Q: What surface does this binder cover?

A: A largely hydrophobic stretch of beta strands and adjoining loops on a 4'-phosphopantetheinyl transferase family protein from Pseudomonas aeruginosa. The 64-residue minibinder pairs its second and third strands with the target's strands. All structures and binding changes here are computed predictions, not observations.

Q: The target sequence is: WWPGLASIDAEGEVLVVDLLVGTVGEDRAPVWPAAISGSITHGDRWAAALVAARGDWRGLGLDVETLLEAERARYLHGEILTEGERLRFADDLERRTGLLVTLAFSLKESLFKALYPLVGKRFYFEHAELLEWRADGQARLRLLTDLSPEWRHGSELDAQFAVLDERLLSLVAVGA

The starting binder, our first lead, is: MKVDVFDINIDGKSLSLAIVEYDEDDEDFDDDDDVYAVKIAVDEDGKKVKGVEPEIVKLSELLQ

Modelled complex:
């Protein structure tokens, strides 16, 4: 039995995923069985895992962030948001700076976690953008670069998020 | 320490989300006690088995 991994039990069911509180650093990414997709995240007294059958979901990204206060979000926004996002969400950037910047950061982290195993190519904040977000927790993202024949400039993905207790949790799930 | 498991459905397909939150920290932080797993059932094609809910288990108990 592998810590931080899933196994198949005697009934043929797949048991998934160790939630590691105080997990080893990013240089030890979780290893998932072939039948399982997953993503883990941790921060400020939270640890979380998202798992699914790989036959349903072939790429998963999960991220948790403490909501940024407005002044720090304003300091960081130039590295996280594209010019297009700054124009598109100018009112949100002024009125809800912390929420917008935290949301964009977290969604782009989740997007990277979901796509990197599929494309094998690193990409950064300027290579994706938030198109839309709604109070009900729906969001939509677009790629601004070619990552693979399947994942090209202009490709769009749905994403989800929730705000709870000054934290934002986001996820990206790529259908099989 | 509080552990919650959620079954999320997107486009008729399930995902399982588990969250561990610390609310009291005068307890010891034994690494063995902090290691949890979420058990889900999938078939050989990697599809979630309907009607089987996710479970939270300690890693040490998975040897059963």
């Amino acid at each position: 039995w592998w810590p931080g991994l899933a196994s198949i039990d005697a009934e043929g069911e797949v048991l998934v995923v160790d939630l590691l509180v105080g997990t080893v650093g990013e240089d030890r990414a979780p290893v998932w069985p072939a039948a399982i997709s997953g993503s883990i995240t941790h921060g400020d007294r939270w640890a979380a895992a998202l798992v699914a059958a790989r036959g349903d979901w072939r790429g998963l990204g999960l991220d948790v962030e403490t909501l940024l206060e407005a002044e720090r979000a304003r300091y960081l926004h130039g590295e996280i948001l594209t010019e297009g996002e700054r124009l598109r969400f100018a009112d949100d950037l002024e009125r809800r700076t912390g929420l917008l910047v935290t949301l964009a950061f977290s969604l782009k982290e989740s997007l990277f976690k979901a796509l990197y195993p599929l494309v094998g190519k690193r990409f950064y904040f300027e290579h994706a953008e938030l198109l839309e977000w709604r109070a009900d927790g729906q969001a939509r993202l677009r790629l601004l670069t070619d990552l693979s024949p399947e994942w090209r400039h202009g490709s769009e993905l749905d994403a989800q998020f929730a705000v709870l207790d000054e934290r934002l949790l986001s996820l990206v799930a790529v259908g099989a | 320490m509080k552990v919650d498991v959620f079954d999320i459905n997107i486009d008729g397909k399930s995902l399982s989300l588990a969250i561990v939150e610390y609310d009291e920290d005068d307890e010891d932080f034994d690494d063995d006690d902090d290691v949890y797993a979420v058990k889900i059932a999938v078939d050989e094609d990697g599809k979630k088995v309907k009607g089987v809910e996710p479970e939270i288990v300690k890693l040490s108990e998975l040897l059963q």

If the binder acquires tyrosine in place of Ser16, which way does binding move?

A: Probably nowhere; the prediction stays flat. This second-strand residue keeps its backbone hydrogen bond to the target's Val51, and the ring adds packing there. Meanwhile binder Leu15 loses touch with the target's Ala52 and Leu60, which may cancel the gain. Serine stays.

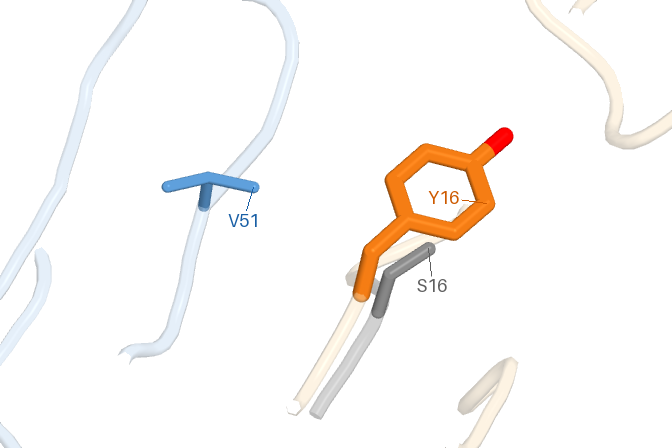
Tyrosine (orange) in place of Ser16 (gray), with the target's Val51 (blue). Here and below, any dashes link polar atoms that lie close in one sampled model; some don't hold up in repeat predictions, and the text doesn't count them.

Q: Up, down or flat: how does phenylalanine in place of Asp33 affect binding?

A: Flat, as modelled, so the current lead stands. Neither side chain makes a lasting target contact from this loop. Small additions elsewhere, such as binder Glu24 against the target's Arg45, bring no clear benefit.

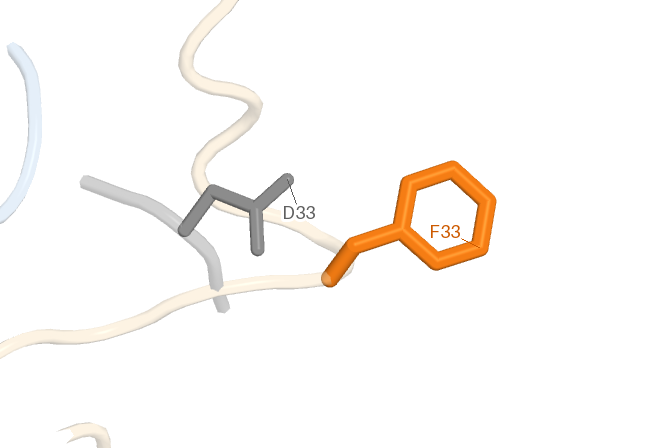
Phenylalanine in place of Asp33, the old binder laid onto the new pose, with no target residue close enough to draw.

Q: Where does the candidate with isoleucine in place of Gly51 stand against the current lead?

A: Ahead, in predicted binding. Glycine offers no steady contact from the fourth strand, whereas isoleucine reaches the target's Ala49 and Val51. Its branched hydrocarbon plausibly covers a nonpolar patch that glycine leaves open. Binder Ile19 and Tyr22 also pick up the target's Leu169 and Trp46, respectively. This candidate becomes the current lead.

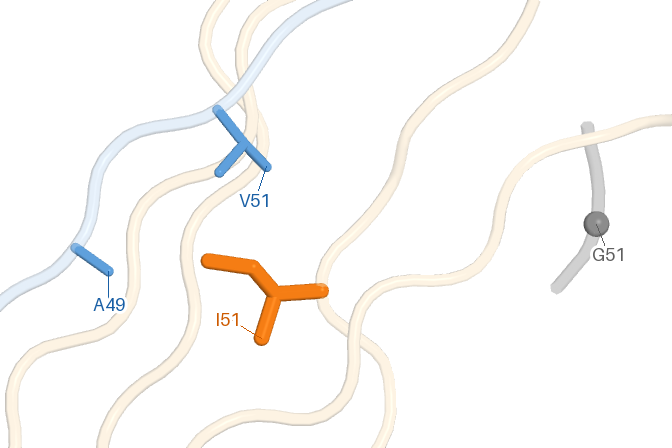
Isoleucine in place of Gly51, with the target's Ala49 and Val51, the old binder laid onto the new pose.

Q: Does phenylalanine in place of Tyr36 improve recognition of the target?

A: Yes, predicted recognition improves. On the third strand, tyrosine lies against the target's Leu20 and makes a backbone hydrogen bond to Leu19. With phenylalanine the binder shifts: that bond moves to the target's Val21, and the ring settles among its Ile40, Ala47, Ala48 and Ala49. Such a nonpolar site probably suits a ring with no hydroxyl to bury. The mutation is carried forward.

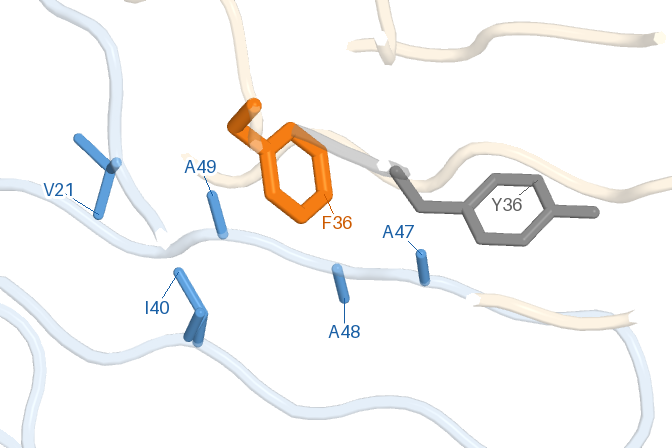
Phenylalanine in place of Tyr36, with the target's Val21, Ile40 and Ala47 to Ala49, the old binder laid onto the new pose.

Q: Does valine in place of Ala37 make this a weaker binder?

A: Not weaker, just equivalent in the prediction. Both third-strand residues only graze the target's Leu19 and Leu20, so the extra methyl groups seem to find little to cover. Alanine remains.

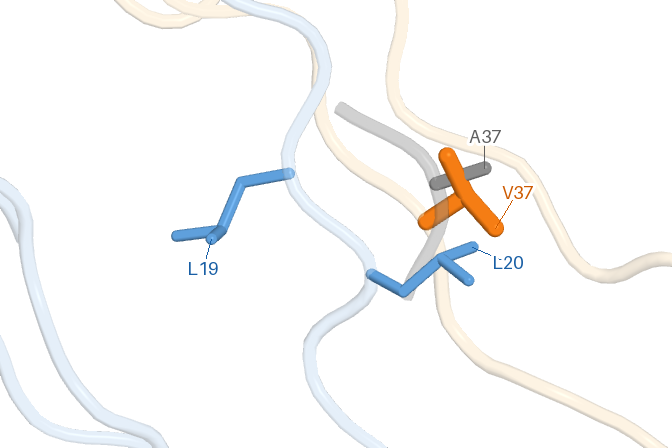
Valine in place of Ala37, with the target's Leu19 and Leu20.

Q: Suppose the current lead takes isoleucine in place of Leu17. Where does binding go?

A: It is expected to stay flat. From the second strand, leucine touches the target's Leu50 and Leu62, while isoleucine keeps only Leu50. The binder's loop contacts also rearrange. Either hydrophobic shape appears acceptable, and leucine is retained.

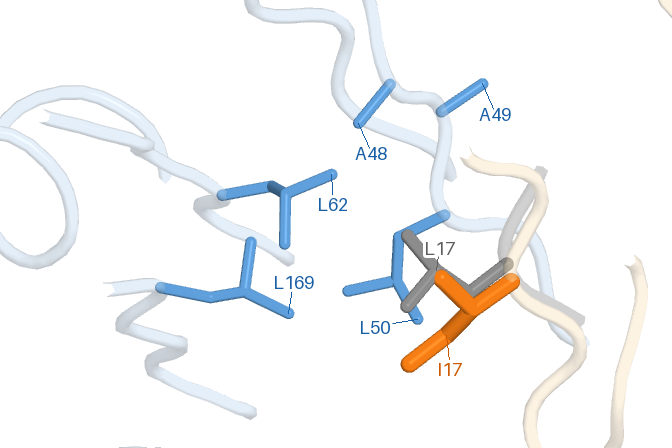
Isoleucine in place of Leu17, with the target's Leu50, Leu62 and Leu169.

Q: Is binding up, down or flat with phenylalanine in place of Asp43?

A: Far down, by prediction. The loop aspartate only brushes the target's Glu13. Phenylalanine forms a backbone hydrogen bond there and rests against the target's Leu15, Ile36 and Ala53. But the binder moves, and its Glu21 loses salt bridges to the target's Arg45 and Arg167. The local gain may come at the expense of the wider fit. The mutation is dropped.

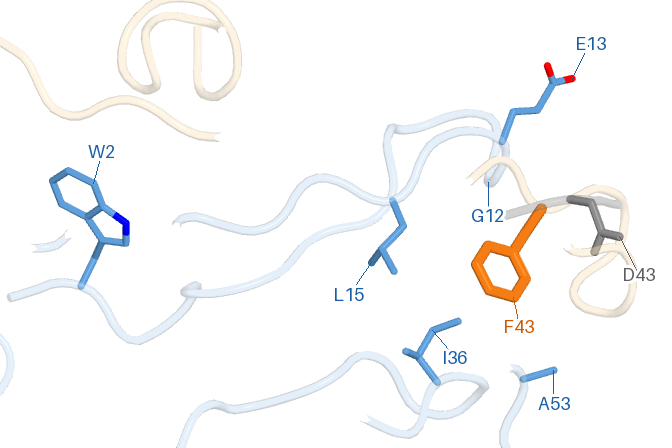
Phenylalanine in place of Asp43, with the target's Glu13, Leu15, Ile36 and Ala53.

Q: How does the candidate with isoleucine in place of Val42 compare with the current lead?

A: Level, in computed binding. This third-strand position keeps its backbone hydrogen bond to the target's Leu15, and the longer side chain reaches the target's Ile36. That addition is apparently too small to matter, so valine stays.

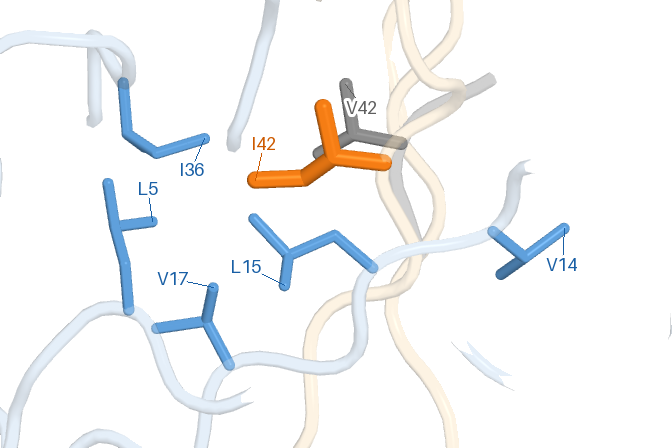
Isoleucine in place of Val42, with the target's Val14, Leu15 and Ile36.

Q: Is the target recognized better with valine in place of Ile56?

A: No, predicted recognition worsens. Either fourth-strand residue makes only glancing contact with the target's Ala47, so direct contacts don't explain it. Binder Val35 does lose its packing against the target's Leu20 and Gly22, suggesting that the larger side chain may support neighboring structure. Isoleucine is kept.

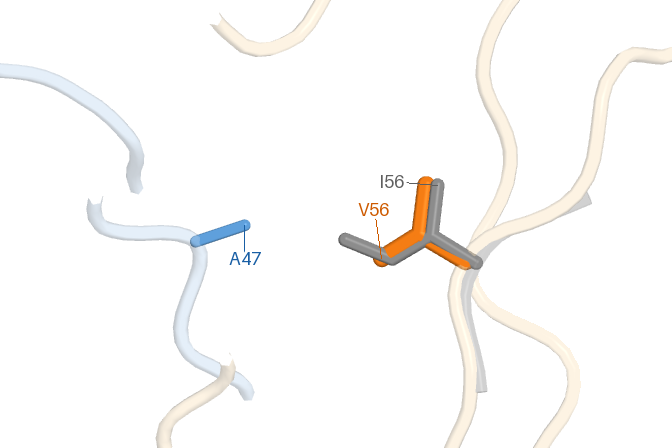
Valine in place of Ile56, with the target's Ala47.

Q: Does leucine in place of Val38 weaken binding?

A: No, the two are modelled as equivalent. The third-strand backbone bond to the target's Leu19 persists, while the side chain trades Leu19 for the target's Val21, Trp32 and Ala49. Binder Val35 and Ile40 lose some packing, perhaps offsetting the longer reach. The current lead is unchanged.

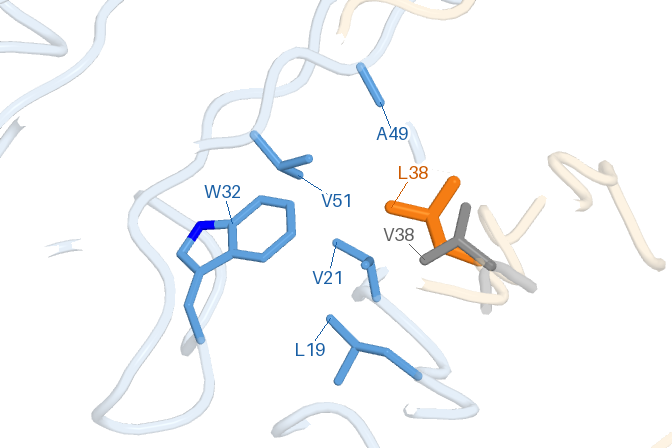
Leucine in place of Val38, with the target's Leu19, Val21, Trp32 and Ala49.

Q: With proline in place of Asp31, which direction would binding move?

A: Upward, the prediction says. The loop aspartate hydrogen-bonds to the target's Thr23 and His42, whereas proline merely skims its Val21. The binder resettles, its Leu17 gaining the target's Leu169 and its Tyr22 the target's Leu20 and Trp46, though other contacts go. Proline restricts the backbone and removes a charge, either of which might favor this arrangement. This candidate is now the current lead.

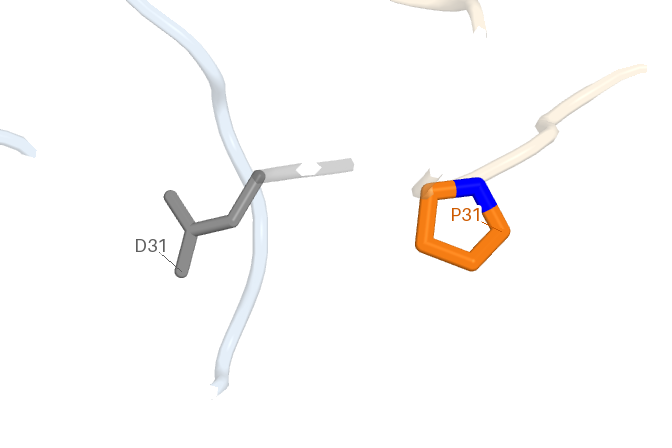
Proline in place of Asp31, the old binder laid onto the new pose, with no target residue close enough to draw.

Q: Up, down or flat for tryptophan in place of Phe36?

A: Down, as computed. In the shifted pose, phenylalanine bonds through its backbone to the target's Asp18 and still sits against its Ile40 and Ala47 to Ala49. Tryptophan keeps all that and adds the target's Leu20. No lost contact explains the decline, though the bulkier ring may fit less comfortably. Phenylalanine stays.

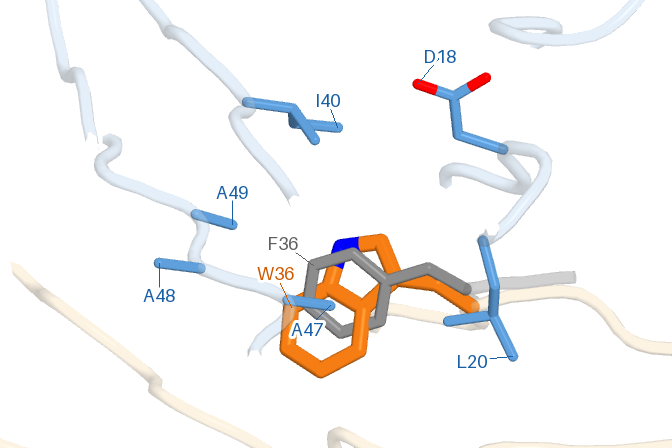
Tryptophan in place of Phe36, with the target's Asp18, Leu20, Ile40 and Ala47 to Ala49.

Q: Where does arginine in place of Lys39 leave the binder?

A: Level with the current lead in predicted binding. On the third strand, lysine forms a salt bridge with the target's Glu13. Arginine touches that glutamate without the bridge and adds the target's Leu15, seemingly an even trade. Lysine remains.

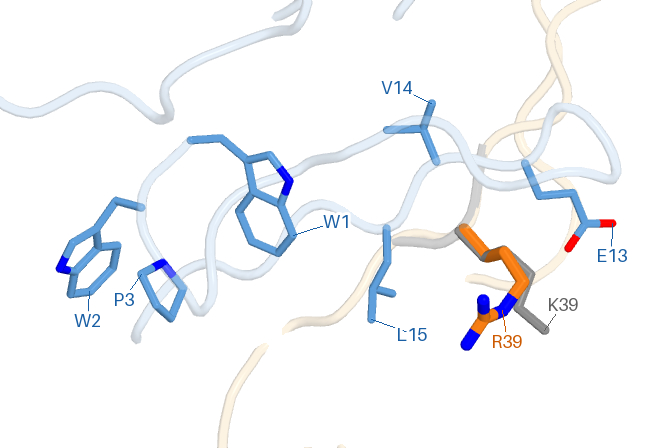
Arginine in place of Lys39, with the target's Glu13, Val14 and Leu15.

Q: Does alanine in place of Val52 confer better recognition?

A: No; modelled recognition is unaffected. Both fourth-strand residues scarcely reach the target's Glu13, so trimming the side chain probably removes little from the interface. The mutation is not adopted.

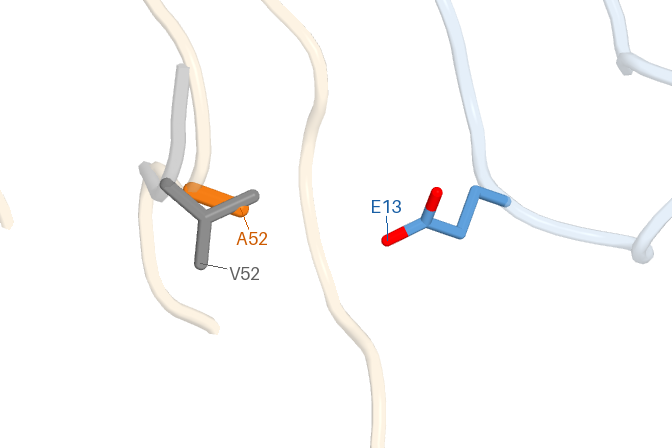
Alanine in place of Val52, with the target's Glu13.

Q: Is the binder weaker with tryptophan in place of Ile19?

A: Not weaker; it is predicted to be about the same. From the second strand, isoleucine leans on the target's Trp46, and tryptophan also reaches its Ala48, Val64 and Arg167. However, binder Leu17 loses the target's Leu169, and binder Tyr22 loses the target's Trp46 and Ala47. Packing seems redistributed more than improved, and isoleucine stays.

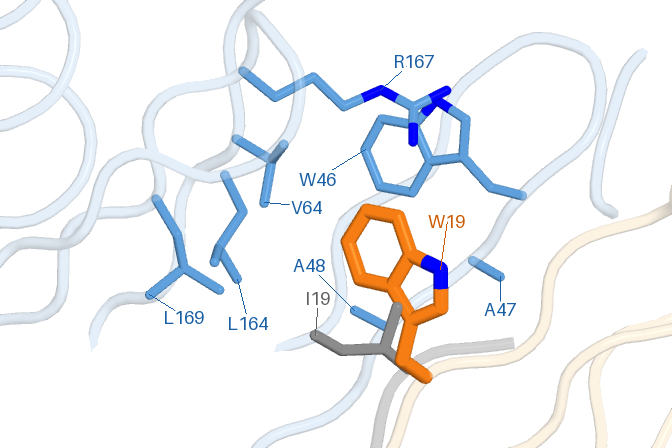
Tryptophan in place of Ile19, with the target's Trp46, Ala48, Val64 and Arg167.

Q: If the current lead acquires tyrosine in place of Glu44, which way does binding move?

A: Sharply downward, in the prediction. The loop glutamate has no stable target partner, while tyrosine makes a backbone hydrogen bond to the target's Gly12 and lies against its Ala35 and Ile36. Strand pairing changes too: binder Phe36 switches its backbone bond from the target's Asp18 to Leu20, and binder Val38 takes over Asp18. The new ring may pull the strand into a poorer alignment. Glutamate is kept.

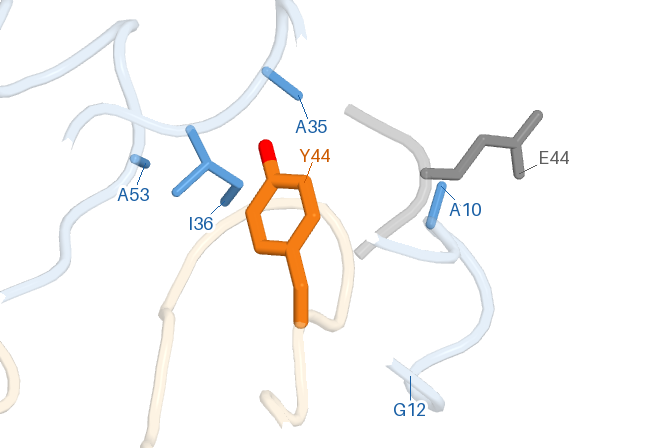
Tyrosine in place of Glu44, with the target's Gly12, Ala35 and Ile36, the old binder laid onto the new pose.

Q: Which design comes out best overall?

A: The one with isoleucine in place of Gly51, phenylalanine in place of Tyr36 and proline in place of Asp31. It is predicted to bind far better than the start, with a confidently modelled interface.

Its sequence is: MKVDVFDINIDGKSLSLAIVEYDEDDEDFDPDDDVFAVKIAVDEDGKKVKIVEPEIVKLSELLQ

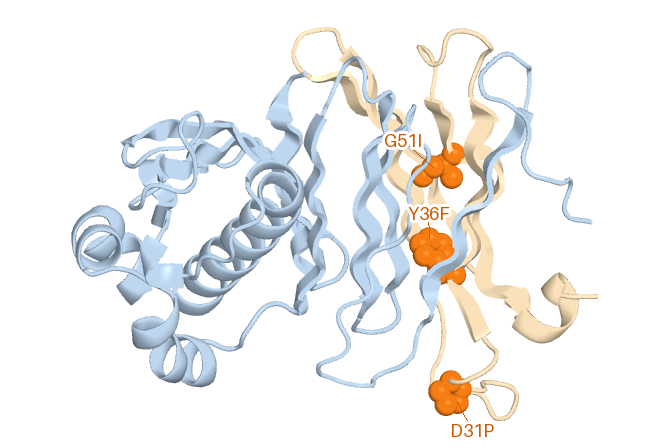
The final complex, target pale blue and binder pale orange, with side chains that differ from the start as orange spheres.

Q: What does this target want from a binder?

A: The predictions favor two paired strands backed by hydrophobic side chains. Binder Ser16, Ala18, Val20 and Tyr22 make backbone bonds to the target's Val51, Ala49, Ala47 and Arg45. Binder Phe36, Val38, Ile40 and Val42 do likewise with the target's Asp18, Val16, Val14 and Gly12. Nonpolar binder residues at 15, 17 and 19 cover the target's Trp57, Leu50 and Trp46, while binder Asp23 and Lys39 form salt bridges with the target's Arg45 and Glu13.

Among the binder residues compared, the predictions prefer phenylalanine at 36 to tyrosine or tryptophan, isoleucine at 51 and 56, and proline in the loop at 31. They argue against shortening Ile56 and, most strongly, against aromatic rings replacing the acidic loop residues at 43 and 44. Extra local contacts often bring no predicted gain, so each is best judged by what happens across the whole interface.